Client: The site on my target, a GreA/GreB family elongation factor from Allomuricauda, mixes greasy side chains with lysines. How does a minibinder cover the former while accommodating the latter?

The target: MKFGDVIMEKTDYLALKKILNFHKYYHDYLQKDALDMLKERLDHAKIYDGSELPEGIVRLYSRITVAKKSGEKQSFQLVLEPDGVNDDNKVSVRSILGAALIGRSEGDQVVLPNKSDQIAIEKVEWMVTKDSMSYSIKNE

The starting binder: QSQEDILAEFALDFLEEVVEQLAGSVSITEEEVIQLVRLFFKDNGEEFDEEIFNRFFLENPENRRRFQRILREIRRRAQ

Here is the predicted structure of the unmutated complex.
Amino acid sequence: MKFGDVIMEKTDYLALKKILNFHKYYHDYLQKDALDMLKERLDHAKIYDGSELPEGIVRLYSRITVAKKSGEKQSFQLVLEPDGVNDDNKVSVRSILGAALIGRSEGDQVVLPNKSDQIAIEKVEWMVTKDSMSYSIKNE
Amino acid sequence: QSQEDILAEFALDFLEEVVEQLAGSVSITEEEVIQLVRLFFKDNGEEFDEEIFNRFFLENPENRRRFQRILREIRRRAQ
Repeated sequence: MKFGDVIMEKTDYLALKKILNFHKYYHDYLQKDALDMLKERLDHAKIYDGSELPEGIVRLYSRITVAKKSGEKQSFQLVLEPDGVNDDNKVSVRSILGAALIGRSEGDQVVLPNKSDQIAIEKVEWMVTKDSMSYSIKNE
Repeated sequence: QSQEDILAEFALDFLEEVVEQLAGSVSITEEEVIQLVRLFFKDNGEEFDEEIFNRFFLENPENRRRFQRILREIRRRAQ
């Protein structure tokens, strides 16, 4: 990792690992490059409990601001659901962009697969929301 | 075989991979493992209760062996 390790919260790791195993079970081939990227990240991630997670780590349901080389900025929420959920400000972790961001740190430079696209992670915000609570693994 | 047989096999694959990778960095409990199996079946549209657990994890010799190995590894790391 050039500008930081892949660091992942335990619940995010478990959710993404289930997705990869589900893909094997149902043979879902959507976004093959993104799934390959997720597999690589999960295989090399350093995993933390949420209470021990460093600040500024990209998590599921984080709001992320990225900047392109041009200076153009973009903000969105990284989500577990597939693309096509009618919200322009959400990016699926199953997409190329989402897969490239999960587990990265605020301040990282990230190179997308075609190498001509490089983005900087300028800001990462995460807060407990309805979406993040509904996704959590809890023992009731 | 049945859909539940297939799901049980994939759940065990999932648990084996998870326990292996969490080694040394993050704890995972037996209770969390059972909850993960429940969620795995639920995500695939299947109920997971004591009867299903007994049938597919305890009464199936191969699945029982794999599941017991997972539990032994968790217990070993807890020491």

Consultant: Binder helix 1 lies along target Y13, L14, K17 and K18, a loop reaches target K10 and I47, and helix 2 covers target I137 while pairing acids with K10 and K18. All structures and binding effects here are computed estimates, untested by experiment. Each mutant carries binder substitutions and is compared with the template, the best design so far.

Client: Rank F40->M with F67->Y against the starting template: which binds more strongly?

Consultant: The mutant is predicted to be far stronger and becomes the template. In helix 2, M40 rests against target K18 as phenylalanine does, perhaps more adaptably; position 67 in helix 4 makes no lasting contact either way. Binder F10 gains target F22, and binder E32 gains target I137. Neither substitution can take sole credit.

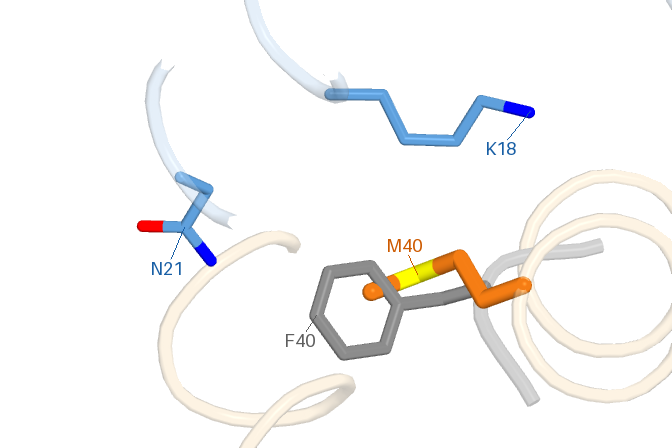
F40->M beside target K18 and N21, with the old side chain gray, the new one orange and target residues blue. Only one of the repeated predictions is pictured each time, with dashes for its possible hydrogen bonds; the description keeps to bonds found in a majority of the models.

Client: Should E31->L with M40->F keep, gain or lose binding?

Consultant: It is expected to lose a great deal. Position 31 gives up a faint contact with target N139, while F40 still meets target K18. This fits a preference for methionine, although L31 may share the blame.

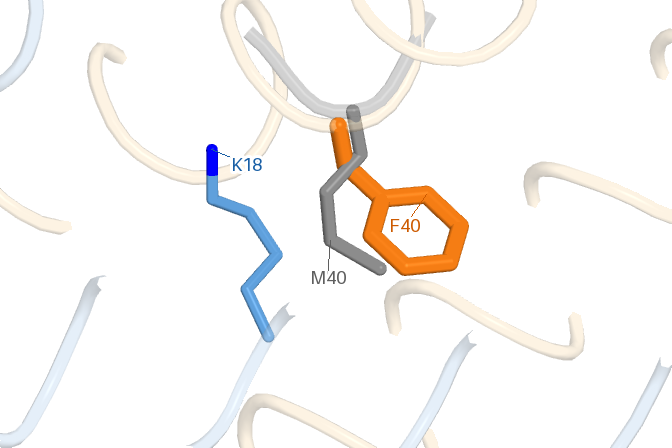
M40->F beside target K18.

Client: How does V18->G with S27->Y fare?

Consultant: Far worse in the predictions, with no reliable placement. Template V18 covers target Y13 and L14, and the backbone of loop residue S27 hydrogen-bonds to target K10. Glycine removes a greasy side chain and may loosen helix 1; tyrosine might disturb the loop.

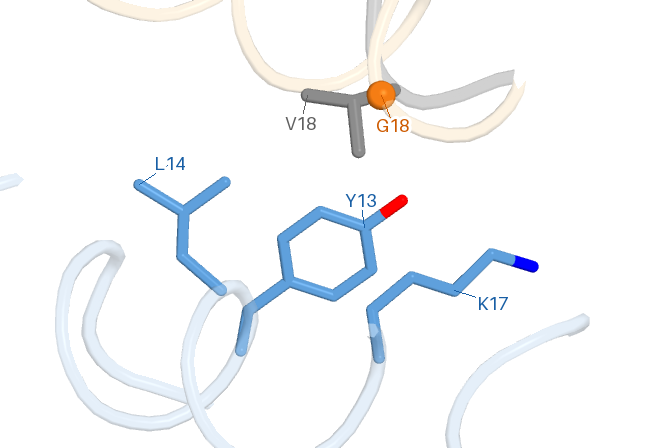
V18->G laid onto the template's pose, with target Y13, L14 and K17.

Client: Which is stronger, I28->L with E32->H or the template?

Consultant: The template, by a large predicted margin. Its I28 only grazes target K10, but E32 forms a salt bridge with that lysine and touches target I137. The mutant has no dependable pose, plausibly because histidine lacks the negative charge.

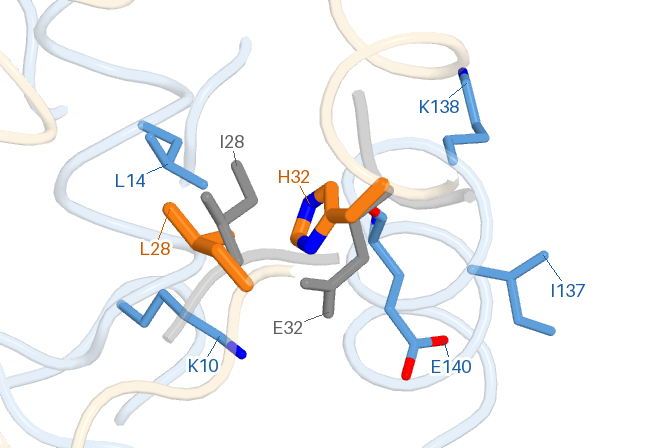
I28->L and E32->H near target K10, L14 and I137.

Client: What is expected of N44->D?

Consultant: A large predicted loss. Binder N44, in helix 2, merely brushes target F22 and Y26, and the mutant cannot be placed with confidence. Such light contacts do not explain the drop.

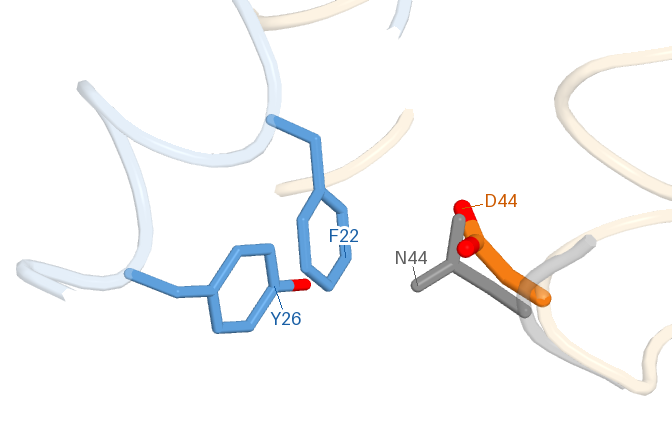
N44->D laid onto the template's pose, with target F22 and Y26.

Client: How does F14->Y compare?

Consultant: It is predicted to fare far better and becomes the template. The helix 1 ring still lies against target K17 and K18, while contact with N21 gives way to a hydrogen bond to the target's L14 backbone. The added hydroxyl probably anchors a ring that already fits.

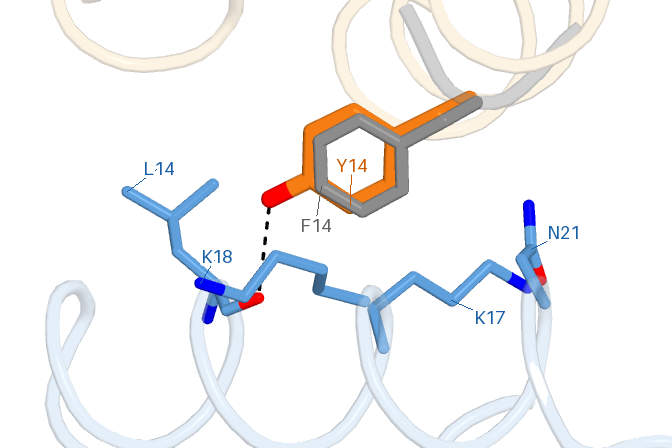
F14->Y among target L14, K17, K18 and N21.

Client: Rank L36->A against the template.

Consultant: The template is computed to bind far more strongly. Its L36 reaches from helix 2 to target L14; alanine loses that contact, presumably being too short. A new contact between binder L39 and target K138 does not compensate.

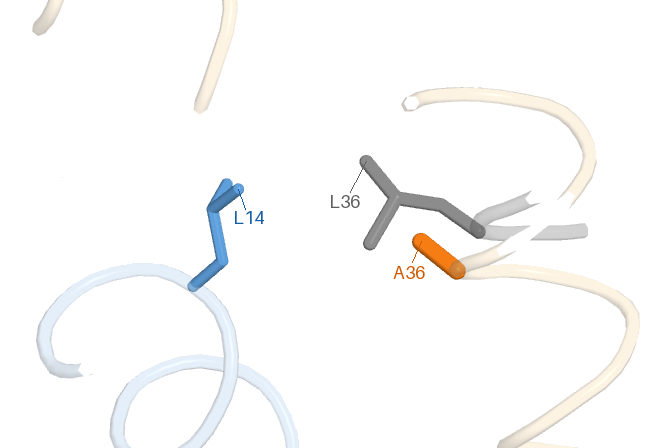
L36->A beside target L14.

Client: Does L39->E keep, gain or lose binding?

Consultant: It is expected to keep it, and the template stays. This helix 2 position trades packing against target I137 for a salt bridge with target K18, apparently an even exchange.

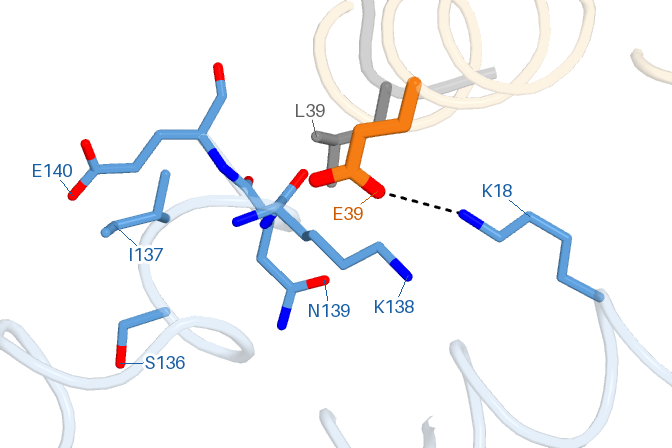
L39->E near target K18, I137 and K138.

Client: How does L36->K fare?

Consultant: Far worse, by prediction, with no trustworthy pose. Lysine has the length alanine lacks, but brings a charge where leucine meets target L14. The position seems to need both bulk and greasiness.

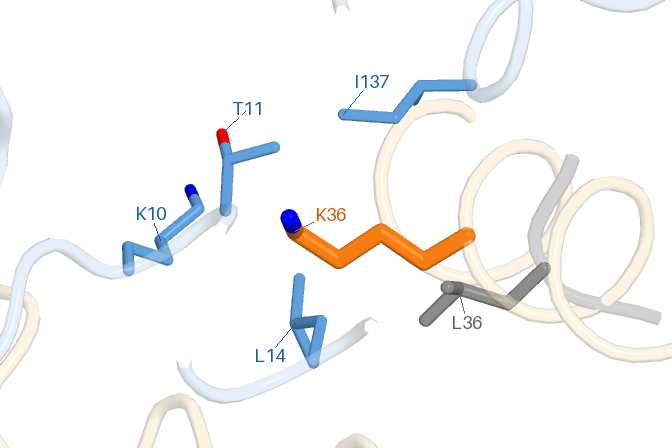
L36->K laid onto the template's pose, with target K10, T11, L14 and I137.

Client: Which binds more strongly, R38->P or the template?

Consultant: The template is predicted to. Binder R38 hardly reaches target E140, and proline makes no stable contact, but binder L36 and M40 also lose target L14 and K18, respectively. Proline probably distorts helix 2.

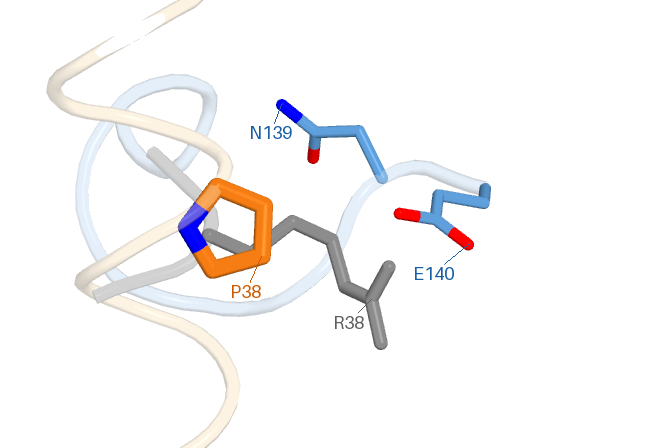
R38->P near target N139 and E140.

Client: Would F10->M with Q21->Y keep, gain or lose binding?

Consultant: It is expected to gain, and both helix 1 substitutions carry forward. M10 extends contact from target F22 to Y25 and Y26. Y21 drops glutamine's hydrogen bond to target Y13 but keeps the packing on Y13 and I47, adds target D43, and bonds to the target backbone at D43 and A45 as well as L42. Either substitution could drive the gain.

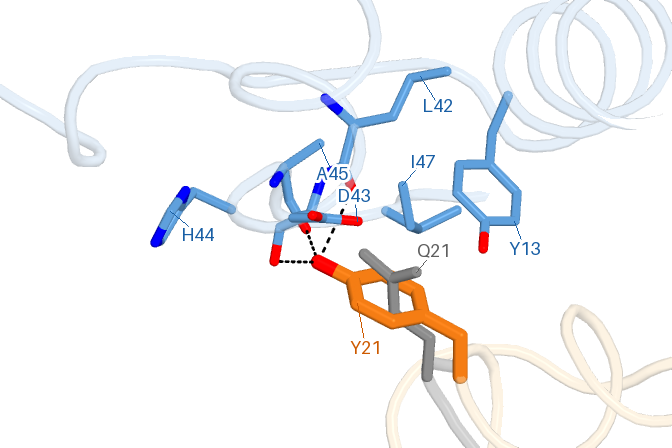
Q21->Y among target Y13, L42, D43, A45 and I47.

Client: How does Y21->K with Q35->E compare?

Consultant: About equally in the predictions, so the template stays. K21 keeps those backbone bonds and still lies against target Y13 and I47, suggesting that a long chain with a donor tip can replace the ring. E35 retains little of glutamine's contact with target I137 and E140.

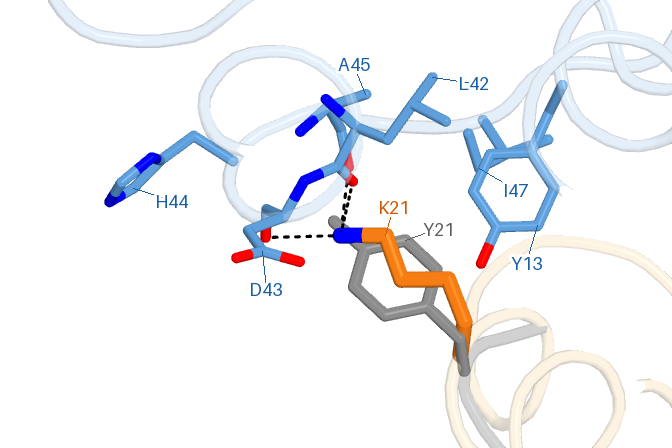
Y21->K among target Y13, L42, D43, A45 and I47.

Client: Rank L39->D against the template.

Consultant: Their predicted binding is about equal, and leucine stays. Aspartate gives up target I137 and only skims K18 and K138, so leucine's packing here seems dispensable.

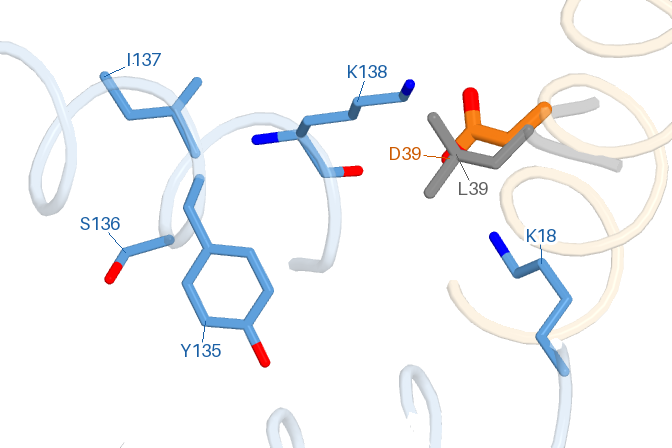
L39->D near target K18, I137 and K138.

Client: What happens to binding with E32->W?

Consultant: It is predicted to weaken. Tryptophan spreads over target K10, L14 and I137 but forfeits the K10 salt bridge, and binder Y14 stops packing against target L14. Extra greasy surface apparently cannot repay those losses.

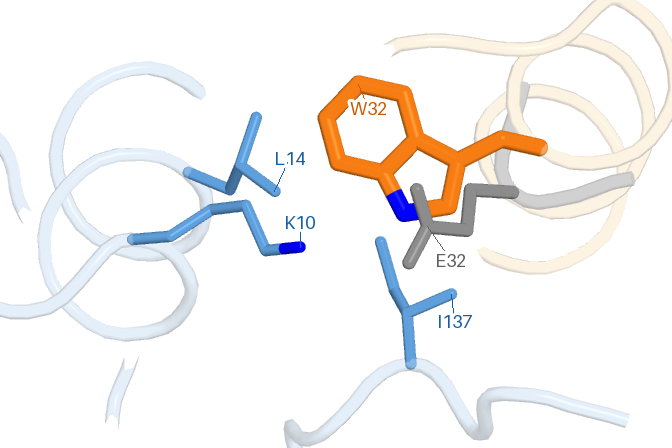
E32->W beside target K10, L14 and I137.

Client: How does Y14->E with L22->F fare?

Consultant: Far worse as modelled, without a credible pose. Glutamate removes the ring lying along target K17 and K18, while phenylalanine may crowd the spot where binder L22 meets target Y13 and I47. Their effects cannot be separated.

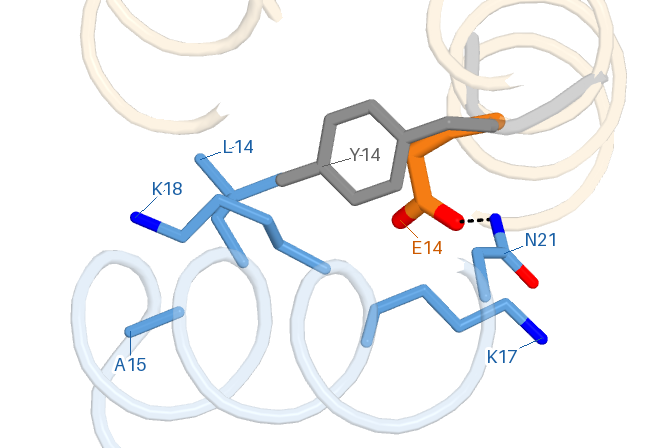
Y14->E among target L14, K17, K18 and N21.

Client: Which is stronger, Q3->E with Y21->K or the template?

Consultant: Neither; they are predicted to be about equivalent, so the template stays. E3, early in helix 1, preserves the hydrogen bond to target Y26. K21 again holds the target backbone, although binder V18 and L22 slip off target Y13.

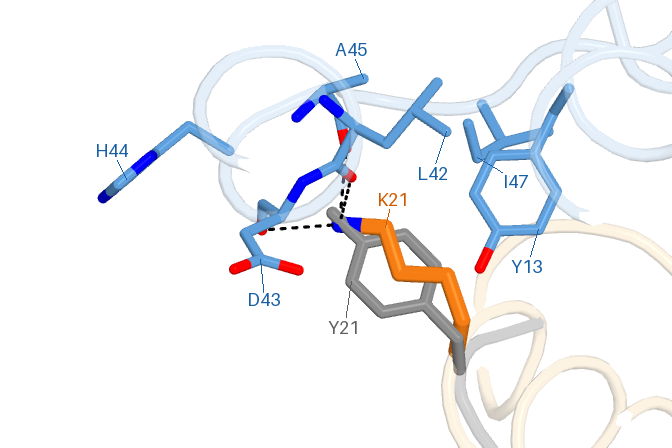
Y21->K beside target Y13, L42, D43, A45 and I47.

Client: Should D13->E with E31->L keep, gain or lose binding?

Consultant: It is expected to lose heavily, and its placement is uncertain. Binder D13 hydrogen-bonds to target Y25, a geometry the longer glutamate may spoil. However, L31 also appears in an earlier losing mutant, so it could matter even though template E31 has no persistent target contact.

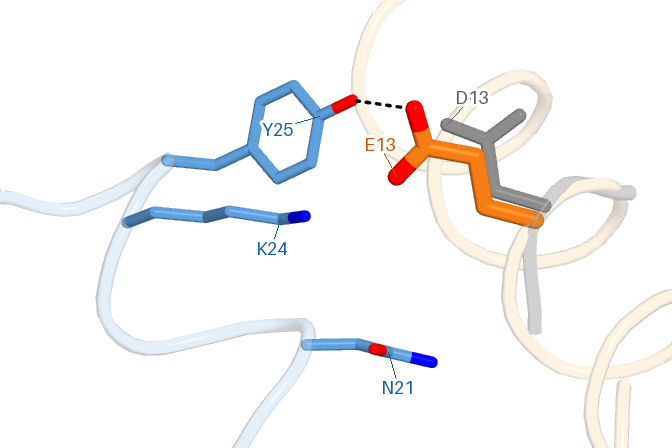
D13->E near target N21, K24 and Y25.

Client: How does Y21->L fare?

Consultant: Worse, by prediction. Leucine only brushes target Y13 and K17, and the backbone bonds to target L42, D43 and A45 vanish. Unlike glutamine, tyrosine and lysine, its side chain has no hydrogen-bond donor, which probably explains the loss.

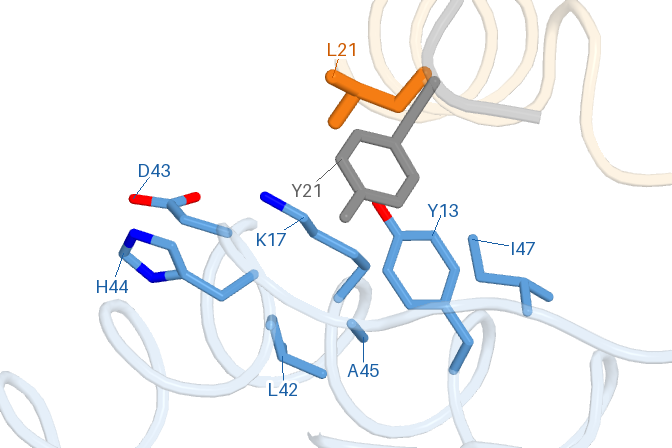
Y21->L near target Y13, K17, L42, D43 and A45.

Client: Rank E17->L with D43->K against the template.

Consultant: The template is predicted to be far stronger. Its E17 and D43 form salt bridges with target K17 and K18, respectively. The mutant removes both acids and finds no convincing pose, perhaps also because the new lysine repels target K18.

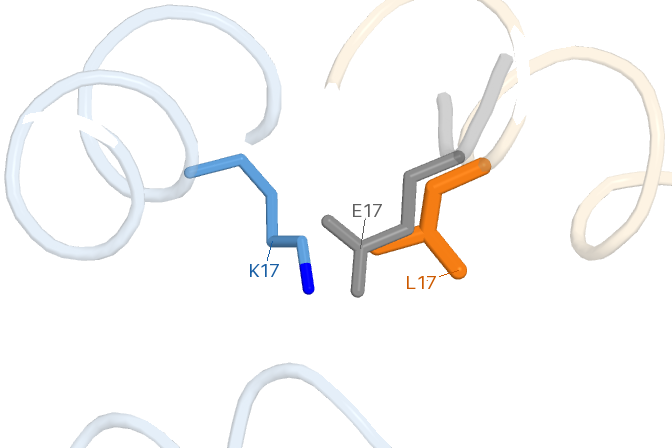
E17->L laid onto the template's pose, with target K17.

Client: Which design is best overall?

Consultant: The one carrying F10->M, F14->Y, Q21->Y, F40->M and F67->Y. It is predicted to bind far better than the start, with a confidently modelled interface.

Its sequence: QSQEDILAEMALDYLEEVVEYLAGSVSITEEEVIQLVRLMFKDNGEEFDEEIFNRFFLENPENRRRYQRILREIRRRAQ

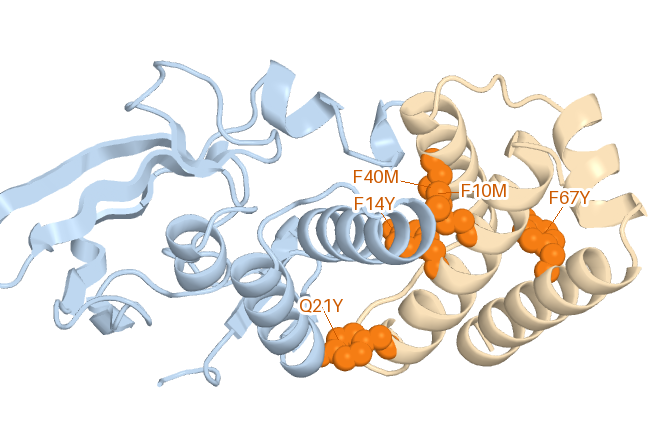
The final complex, with the target pale blue, the binder pale orange and side chains that differ from the start as orange spheres.

Client: What does this target want from a binder?

Consultant: The predictions favor a greasy center with polar anchors. Single substitutions give the clearest evidence: tyrosine at binder position 14, leucine at 36 against target L14, an acid at 32 facing target K10, and a long hydrogen-bond donor, tyrosine or lysine, at 21. Paired substitutions suggest, less firmly, methionines at binder 10 and 40, greasy V18 and L22, and acids at 17 and 43 facing the target's lysines. Binder position 39 accepts either leucine or an acid.

The predictions disfavor shrinking or charging binder L36, putting proline into helix 2, replacing N44 with aspartate, and trading salt bridges or backbone hydrogen bonds for greasy bulk.